# Designing a nanobody against a bacterial response regulator

Target, a bacterial response regulator: MPNKILIVEDNDNNRRLFQDILSFHGHEVAVASDGQEGVALARQLMPDLVLMDIQMPGMDGMSAGCQLKADPATRGLRIIALTSFAMQGDEAKFLAAGFDGYLSKPVSTRELPILVKKWLEATP

Starting nanobody (both chains are numbered sequentially): QVQLVESGGGLVQAGGSLRLSCAASGSTSSIRAMGWYRQAPGKQRELVAVIFFQGDTDYADSVEGRSTISSDNAKNTVYLQLSSLKPEDTAVYYCNAGARNPRNPRFPVRYWGQGTQVTVSS

Backbone model:
Amino acid sequence: MPNKILIVEDNDNNRRLFQDILSFHGHEVAVASDGQEGVALARQLMPDLVLMDIQMPGMDGMSAGCQLKADPATRGLRIIALTSFAMQGDEAKFLAAGFDGYLSKPVSTRELPILVKKWLEATP
Amino acid sequence: QVQLVESGGGLVQAGGSLRLSCAASGSTSSIRAMGWYRQAPGKQRELVAVIFFQGDTDYADSVEGRSTISSDNAKNTVYLQLSSLKPEDTAVYYCNAGARNPRNPRFPVRYWGQGTQVTVSS
């Protein structure tokens, strides 16, 4: 069965492109356009991987990720931060908040499916 | 329903070039990506190049710098230009389209052409 991926991204073009890339590589892909929708869909779908844009208007991705990690029902979800911050120390911030990794924007068409496959294949 | 027809394969000498074409027909408005895979004898099918609806592209390392994928939306056709061909490029090249099912957009639909043989002689 294909792995289920949830993409939480407010930018329409980015959201569509990320979905198209990962669908082309054989994944089942759901999308959300804001953090509140992202949390609701994560709970409903229990995806194998969540790609969470940190910088969103309204409920930001850090808050959405923290909410999912605080809830015993969704705490086990793998959540990867999508972030424009590529400075040293940003990874530690996301890991301390409970994120399972991060991916710097702009997202490479080459790198996205490779990294997603790695995260999906990782064992605890 | 999408049908894909490849053309442009053949025999070429090492160092030469080929242009592969893939014409799509049918429900082409549902297409979100088109690309090329290849399969050499005894090897797994591998991605060669892909172009997405917004124009973004990706290439396999083995052809990067020697290939260009492009589209002509007026003809619903995607092209793969291969240059500086090597014997290891010998394979059947398959056109592929990724489409979105509007009734179930989470689940991609894939279409394949029947393939075109590229043979590179040394």

Every structure and binding outcome here comes from computation, and none has been measured.

## The binder's CDR2 and CDR3 loops

What does T57Y, in CDR2, do to the starting design, our first template?

Prediction: Affinity falls sharply. Threonine and tyrosine alike only graze target Thr109, so the ring adds little. Elsewhere, binder Arg100 loses its salt bridge to target Asp20.

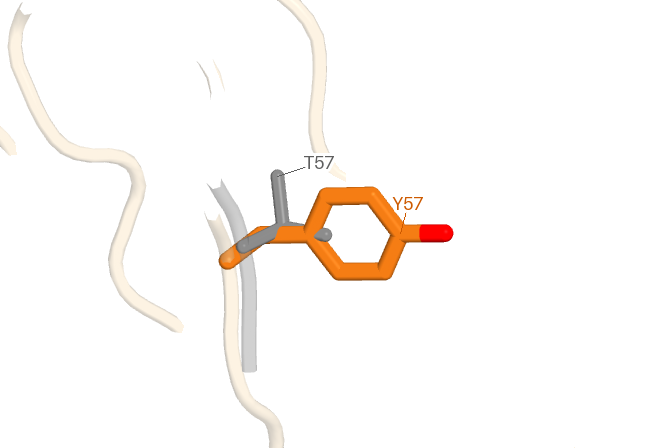
T57Y, with no target residue near enough to draw; close-ups show old side chains in gray, new ones in orange and target residues in blue. Here and below, any dashes link polar atoms that lie close in one sampled model; the description keeps to bonds found in a majority of the models.

How does P108L, in CDR3, fare?

Prediction: The calculation strongly favors it. Proline rests against target Ser23, while leucine also reaches Phe24, plausibly burying more of that hydrophobic ring. Binder Arg100, Pro105 and Arg106 gain contacts with target Ser23, Gln19 and Glu28, respectively. This variant becomes the template.

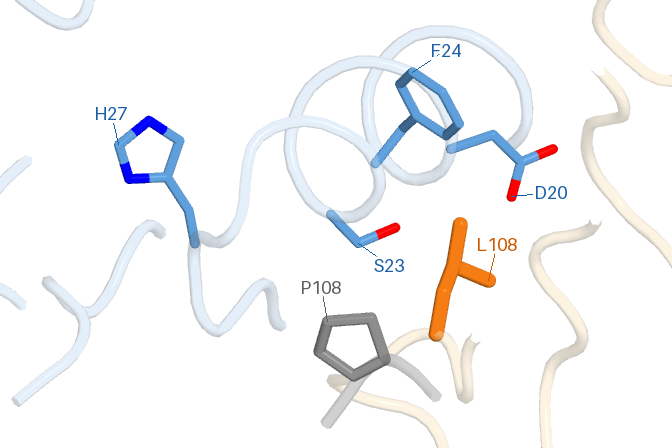
P108L with target Asp20, Ser23, Phe24 and His27.

What about T57V, which trades a hydroxyl for a methyl?

Prediction: The effect is strongly negative, and the binder cannot be placed reliably. Threonine's hydroxyl may support the loop, since its faint contact with target Thr109 explains little.

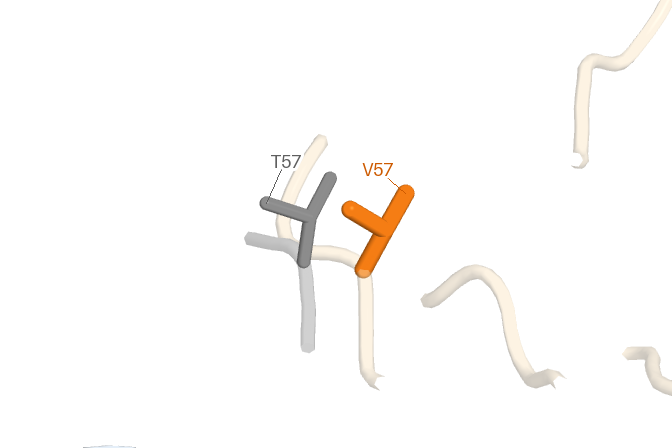
T57V, with no target residue near enough to draw.

## Around target Asp20, Leu17 and Phe24

What follows from R32N, in CDR1?

Prediction: Affinity drops steeply. Asparagine hydrogen-bonds to target Arg16 and Asp20 but cannot reproduce arginine's salt bridge to Asp20. The binder shifts, gaining some contacts while its Phe52 leaves target Phe24 and its Gln54 leaves Asn13.

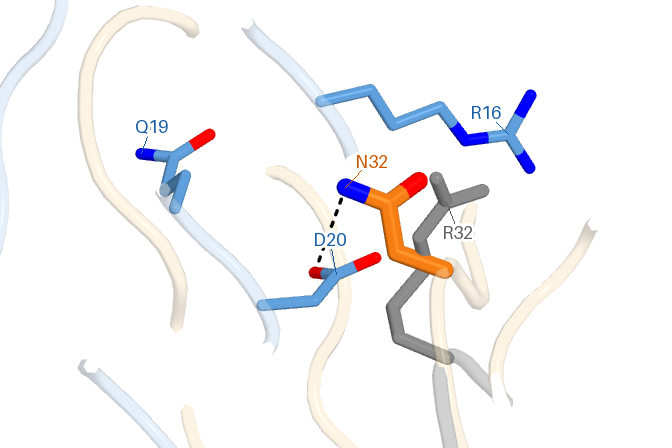
R32N with target Arg16, Gln19 and Asp20.

How do D56Y and D58N in CDR2 combine with P105D in CDR3?

Prediction: They are strongly disfavored. Tyr56 keeps target Leu17 and adds Thr109, Asn58 still lies against target Arg110, and position 105 retains its backbone hydrogen bond to target Gln19. However, binder Phe52 loses Leu17, Gln54 loses Asn13, and Arg32 nears the like-charged target Arg16. No edit can be singled out.

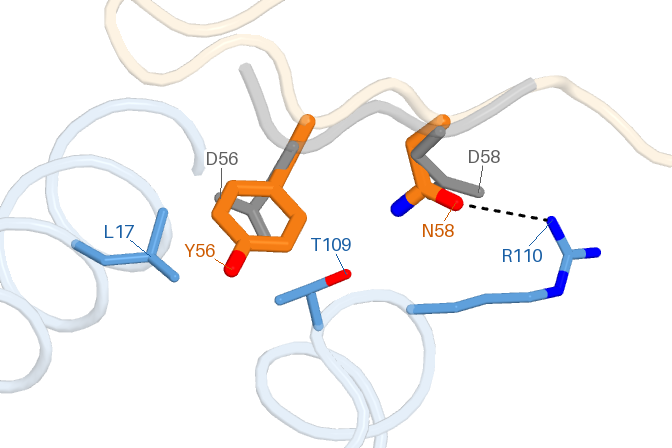
D58N and D56Y with target Leu17, Thr109 and Arg110.

What happens with N96G, at the base of CDR3?

Prediction: Binding is greatly impaired, with no dependable model of the complex. Asn96 only brushes target Phe24, so the cost may come from glycine loosening the loop.

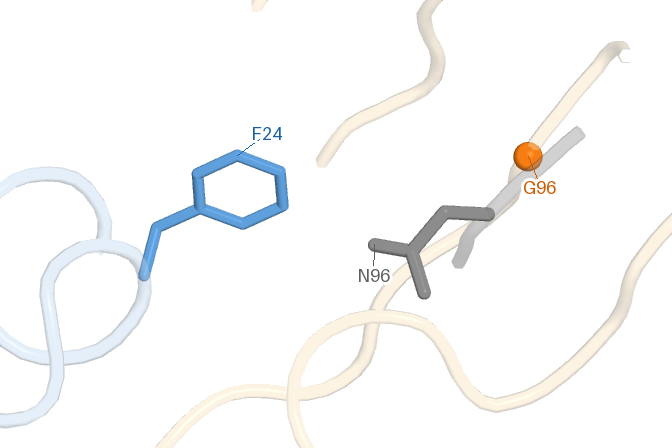
N96G with target Phe24.

And D56E together with R106H and L108P?

Prediction: Affinity falls a long way, and the binder's position becomes uncertain. In the template, Asp56 meets target Leu17, and Leu108 covers Ser23 and Phe24. Arg106 lies along target Glu28, Val29, Ala30 and Leu45, with a salt bridge to Glu28 that a shorter, mostly neutral histidine is unlikely to keep. Reversing P108L probably contributes too.

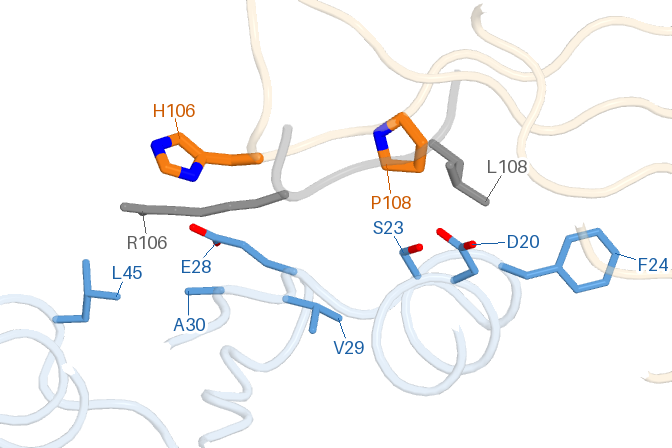
R106H and L108P laid onto the template's pose, with target Asp20, Ser23, Phe24, Glu28, Val29, Ala30 and Leu45.

What does D56L do alone?

Prediction: The calculation strongly disfavors it and finds no trustworthy arrangement. Leucine might seem a natural partner for target Leu17, which Asp56 touches, so the contacts do not explain this. Aspartate may help shape the CDR2 turn.

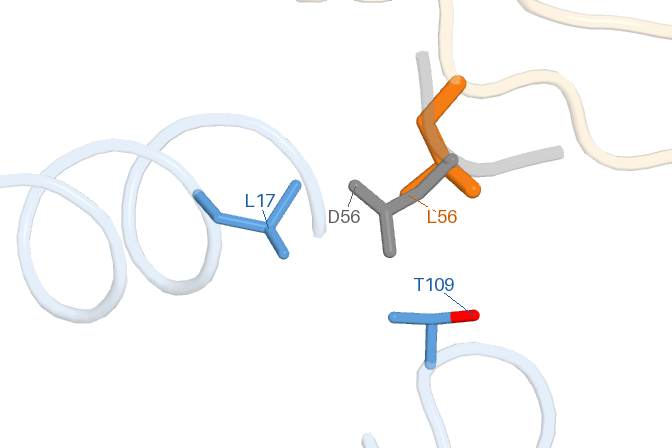
D56L with target Leu17 and Thr109.

## The surface facing the target's helix

What comes of F52G and D58Q in CDR2, with L108E?

Prediction: The effect is heavily negative, leaving the complex poorly defined. Glycine removes a ring that touches target Leu17, Asp20, Ile21, Phe24 and Thr109. Glutamine removes a negative charge beside target Arg110, and glutamate adds one where leucine met Phe24. Any of these could contribute.

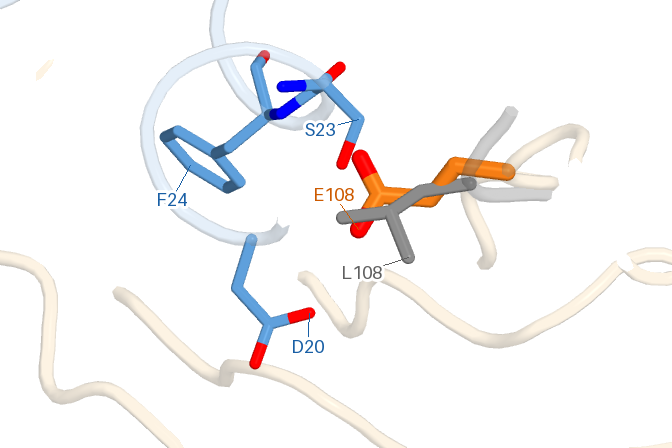
L108E laid onto the template's pose, with target Asp20, Ser23 and Phe24.

How about R32H, the CDR2 edit V50Y, and P105K?

Prediction: Binding is severely impaired, and no reliable placement emerges. Histidine probably forfeits the salt bridge to target Asp20, while tyrosine may crowd Phe24 where valine fitted. Lysine could relax the backbone that bonds to target Gln19. Their effects cannot be separated.

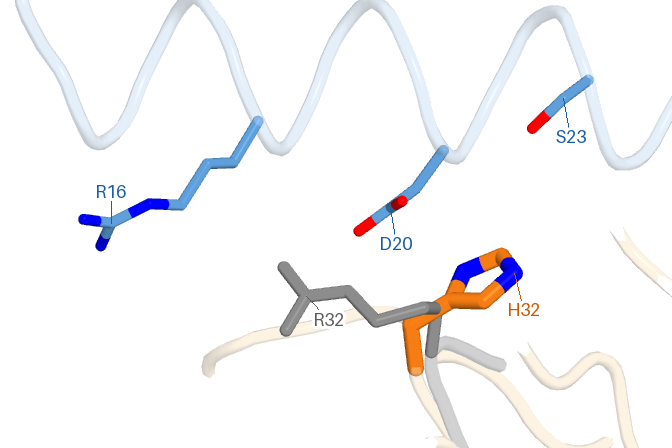
R32H laid onto the template's pose, with target Arg16, Asp20 and Ser23.

What if T57E, Y59W and L108A come together?

Prediction: Affinity declines sharply, without a credible docked structure. In the template, Thr57 skims target Thr109 and the backbone of Tyr59 bonds to target Arg110. Alanine probably covers less of target Phe24 than leucine does, though either CDR2 edit could also matter.

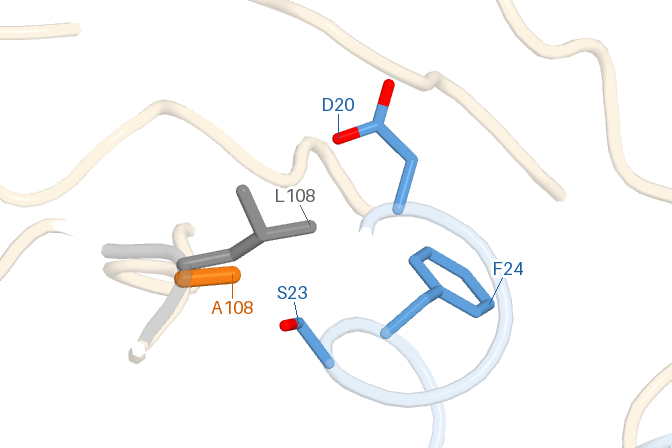
L108A with target Asp20, Ser23 and Phe24.

What is the effect of M34I in CDR1, with F52Y and F53R in CDR2?

Prediction: Affinity rises. Tyr52 keeps the ring's contacts with target Leu17, Asp20, Ile21 and Phe24, gives up Thr109, and adds a hydrogen bond to His25. Arg53 just reaches target Asp20, whereas Phe53 had no lasting contact, and neither residue at 34 has one. The new bond is a plausible cause, but it is not isolated. All three edits enter the template.

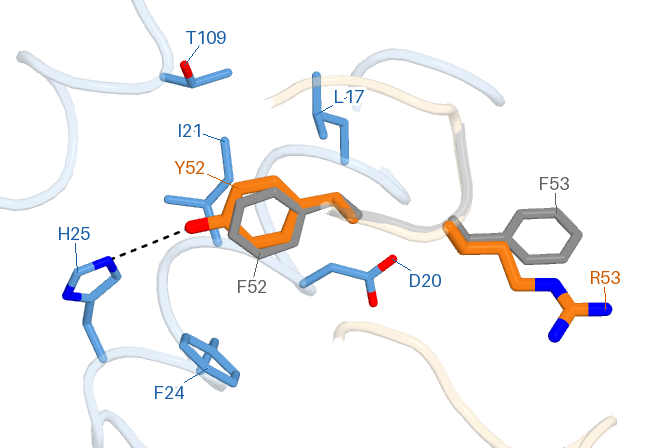
F52Y and F53R with target Leu17, Asp20, Ile21, Phe24, His25 and Thr109.

How does the new template take V50G, Y59P and the CDR3 edit R100T?

Prediction: The combination is strongly disfavored. Gly50 keeps only a faint touch on target Phe24, and Pro59, lacking an amide hydrogen, loses the backbone bond to target Arg110. Thr100 gives up arginine's contacts with target Gln19, Asp20 and Ser23. The binder shifts, and new hydrogen bonds from its Arg32 and Tyr37 apparently do not compensate.

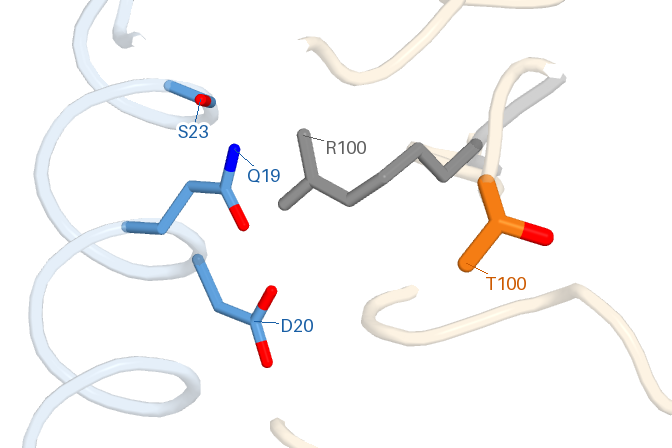
R100T with target Gln19, Asp20 and Ser23.

What does reversing a charge with R32D do?

Prediction: Affinity falls markedly. Aspartate forms a salt bridge with target Arg16 but sits near the like-charged Asp20. Binder Arg106 gains contacts, while Tyr52 loses target Phe24 and His25. Together with R32N, this suggests that pairing with Asp20 matters more than reaching Arg16.

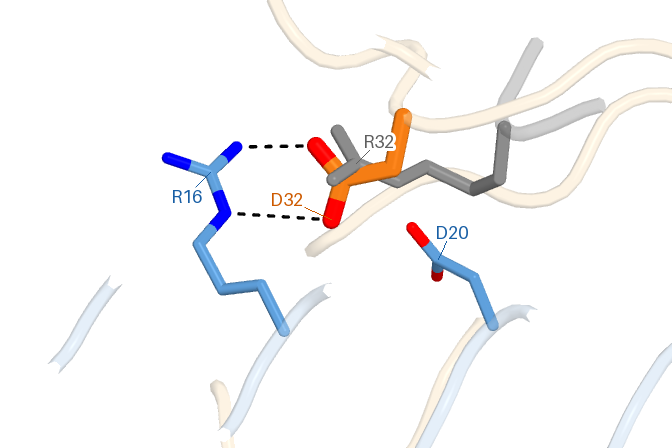
R32D with target Arg16 and Asp20.

## The target's Glu28 strand and Arg110 loop

What results from T57L with the CDR3 edits G98F and R106T?

Prediction: The effect is strongly negative, and the binding geometry is unresolved. In this template, the backbone of Thr57 bonds to target Thr109. Gly98 lies near target Phe24, perhaps with no room for a ring, and Thr106 lacks the charge to pair with target Glu28. The cause could be shared.

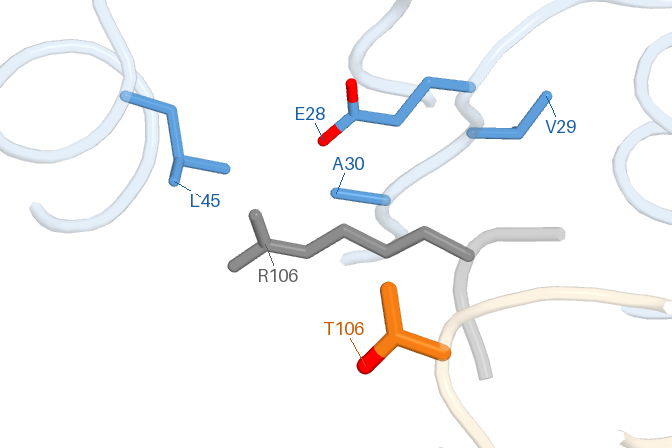
R106T laid onto the template's pose, with target Glu28, Val29, Ala30 and Leu45.

What does D58N do by itself?

Prediction: It impairs binding. Asparagine still rests against target Arg110 but loses the salt bridge that aspartate makes in this template, and binder Tyr52 loses its bond to His25. Because the side chains are similar in shape, charge probably accounts for the difference.

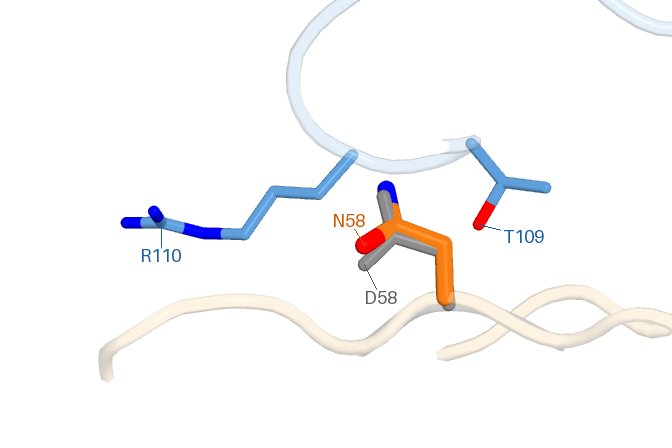
D58N with target Thr109 and Arg110.

## The whole interface

The best design carries M34I, F52Y, F53R and P108L. Its interface is modelled with confidence, and its predicted binding is far better than the starting design's.

Final nanobody: QVQLVESGGGLVQAGGSLRLSCAASGSTSSIRAIGWYRQAPGKQRELVAVIYRQGDTDYADSVEGRSTISSDNAKNTVYLQLSSLKPEDTAVYYCNAGARNPRNPRFLVRYWGQGTQVTVSS

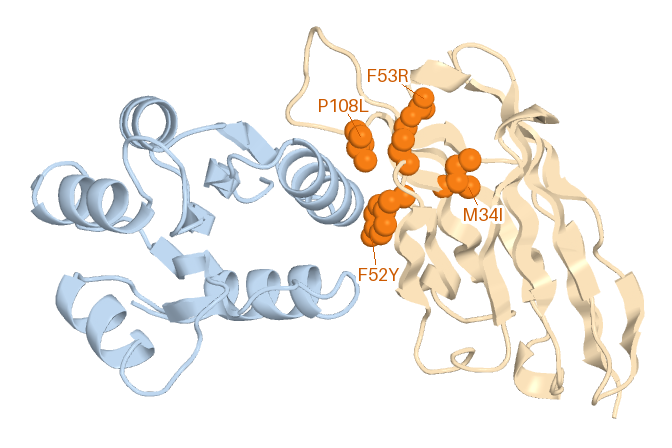
The final complex, with the target in pale blue, the binder in pale orange and side chains that differ from the start as orange spheres.

The predictions favor a hydrophobic cradle for target Phe24, formed by binder Ala33, Tyr37, Leu47, Val50, Tyr52 and Leu108. Leucine at 108 has the most direct support. Position 52 appears to suit an aromatic ring, with a hydroxyl able to reach target His25.

Around this core, the predictions favor complementary charges: binder Arg32 and Arg100 for target Asp20, Arg106 for Glu28, and Asp58, Asp61 and Glu64 for target Arg110. Only positions 32 and 58 among these were tested singly.

The calculations argue against neutralizing those two positions or making 32 acidic. They also favor keeping binder Asp56, Thr57 and Asn96, whose modest contacts understate the predicted cost of replacing them.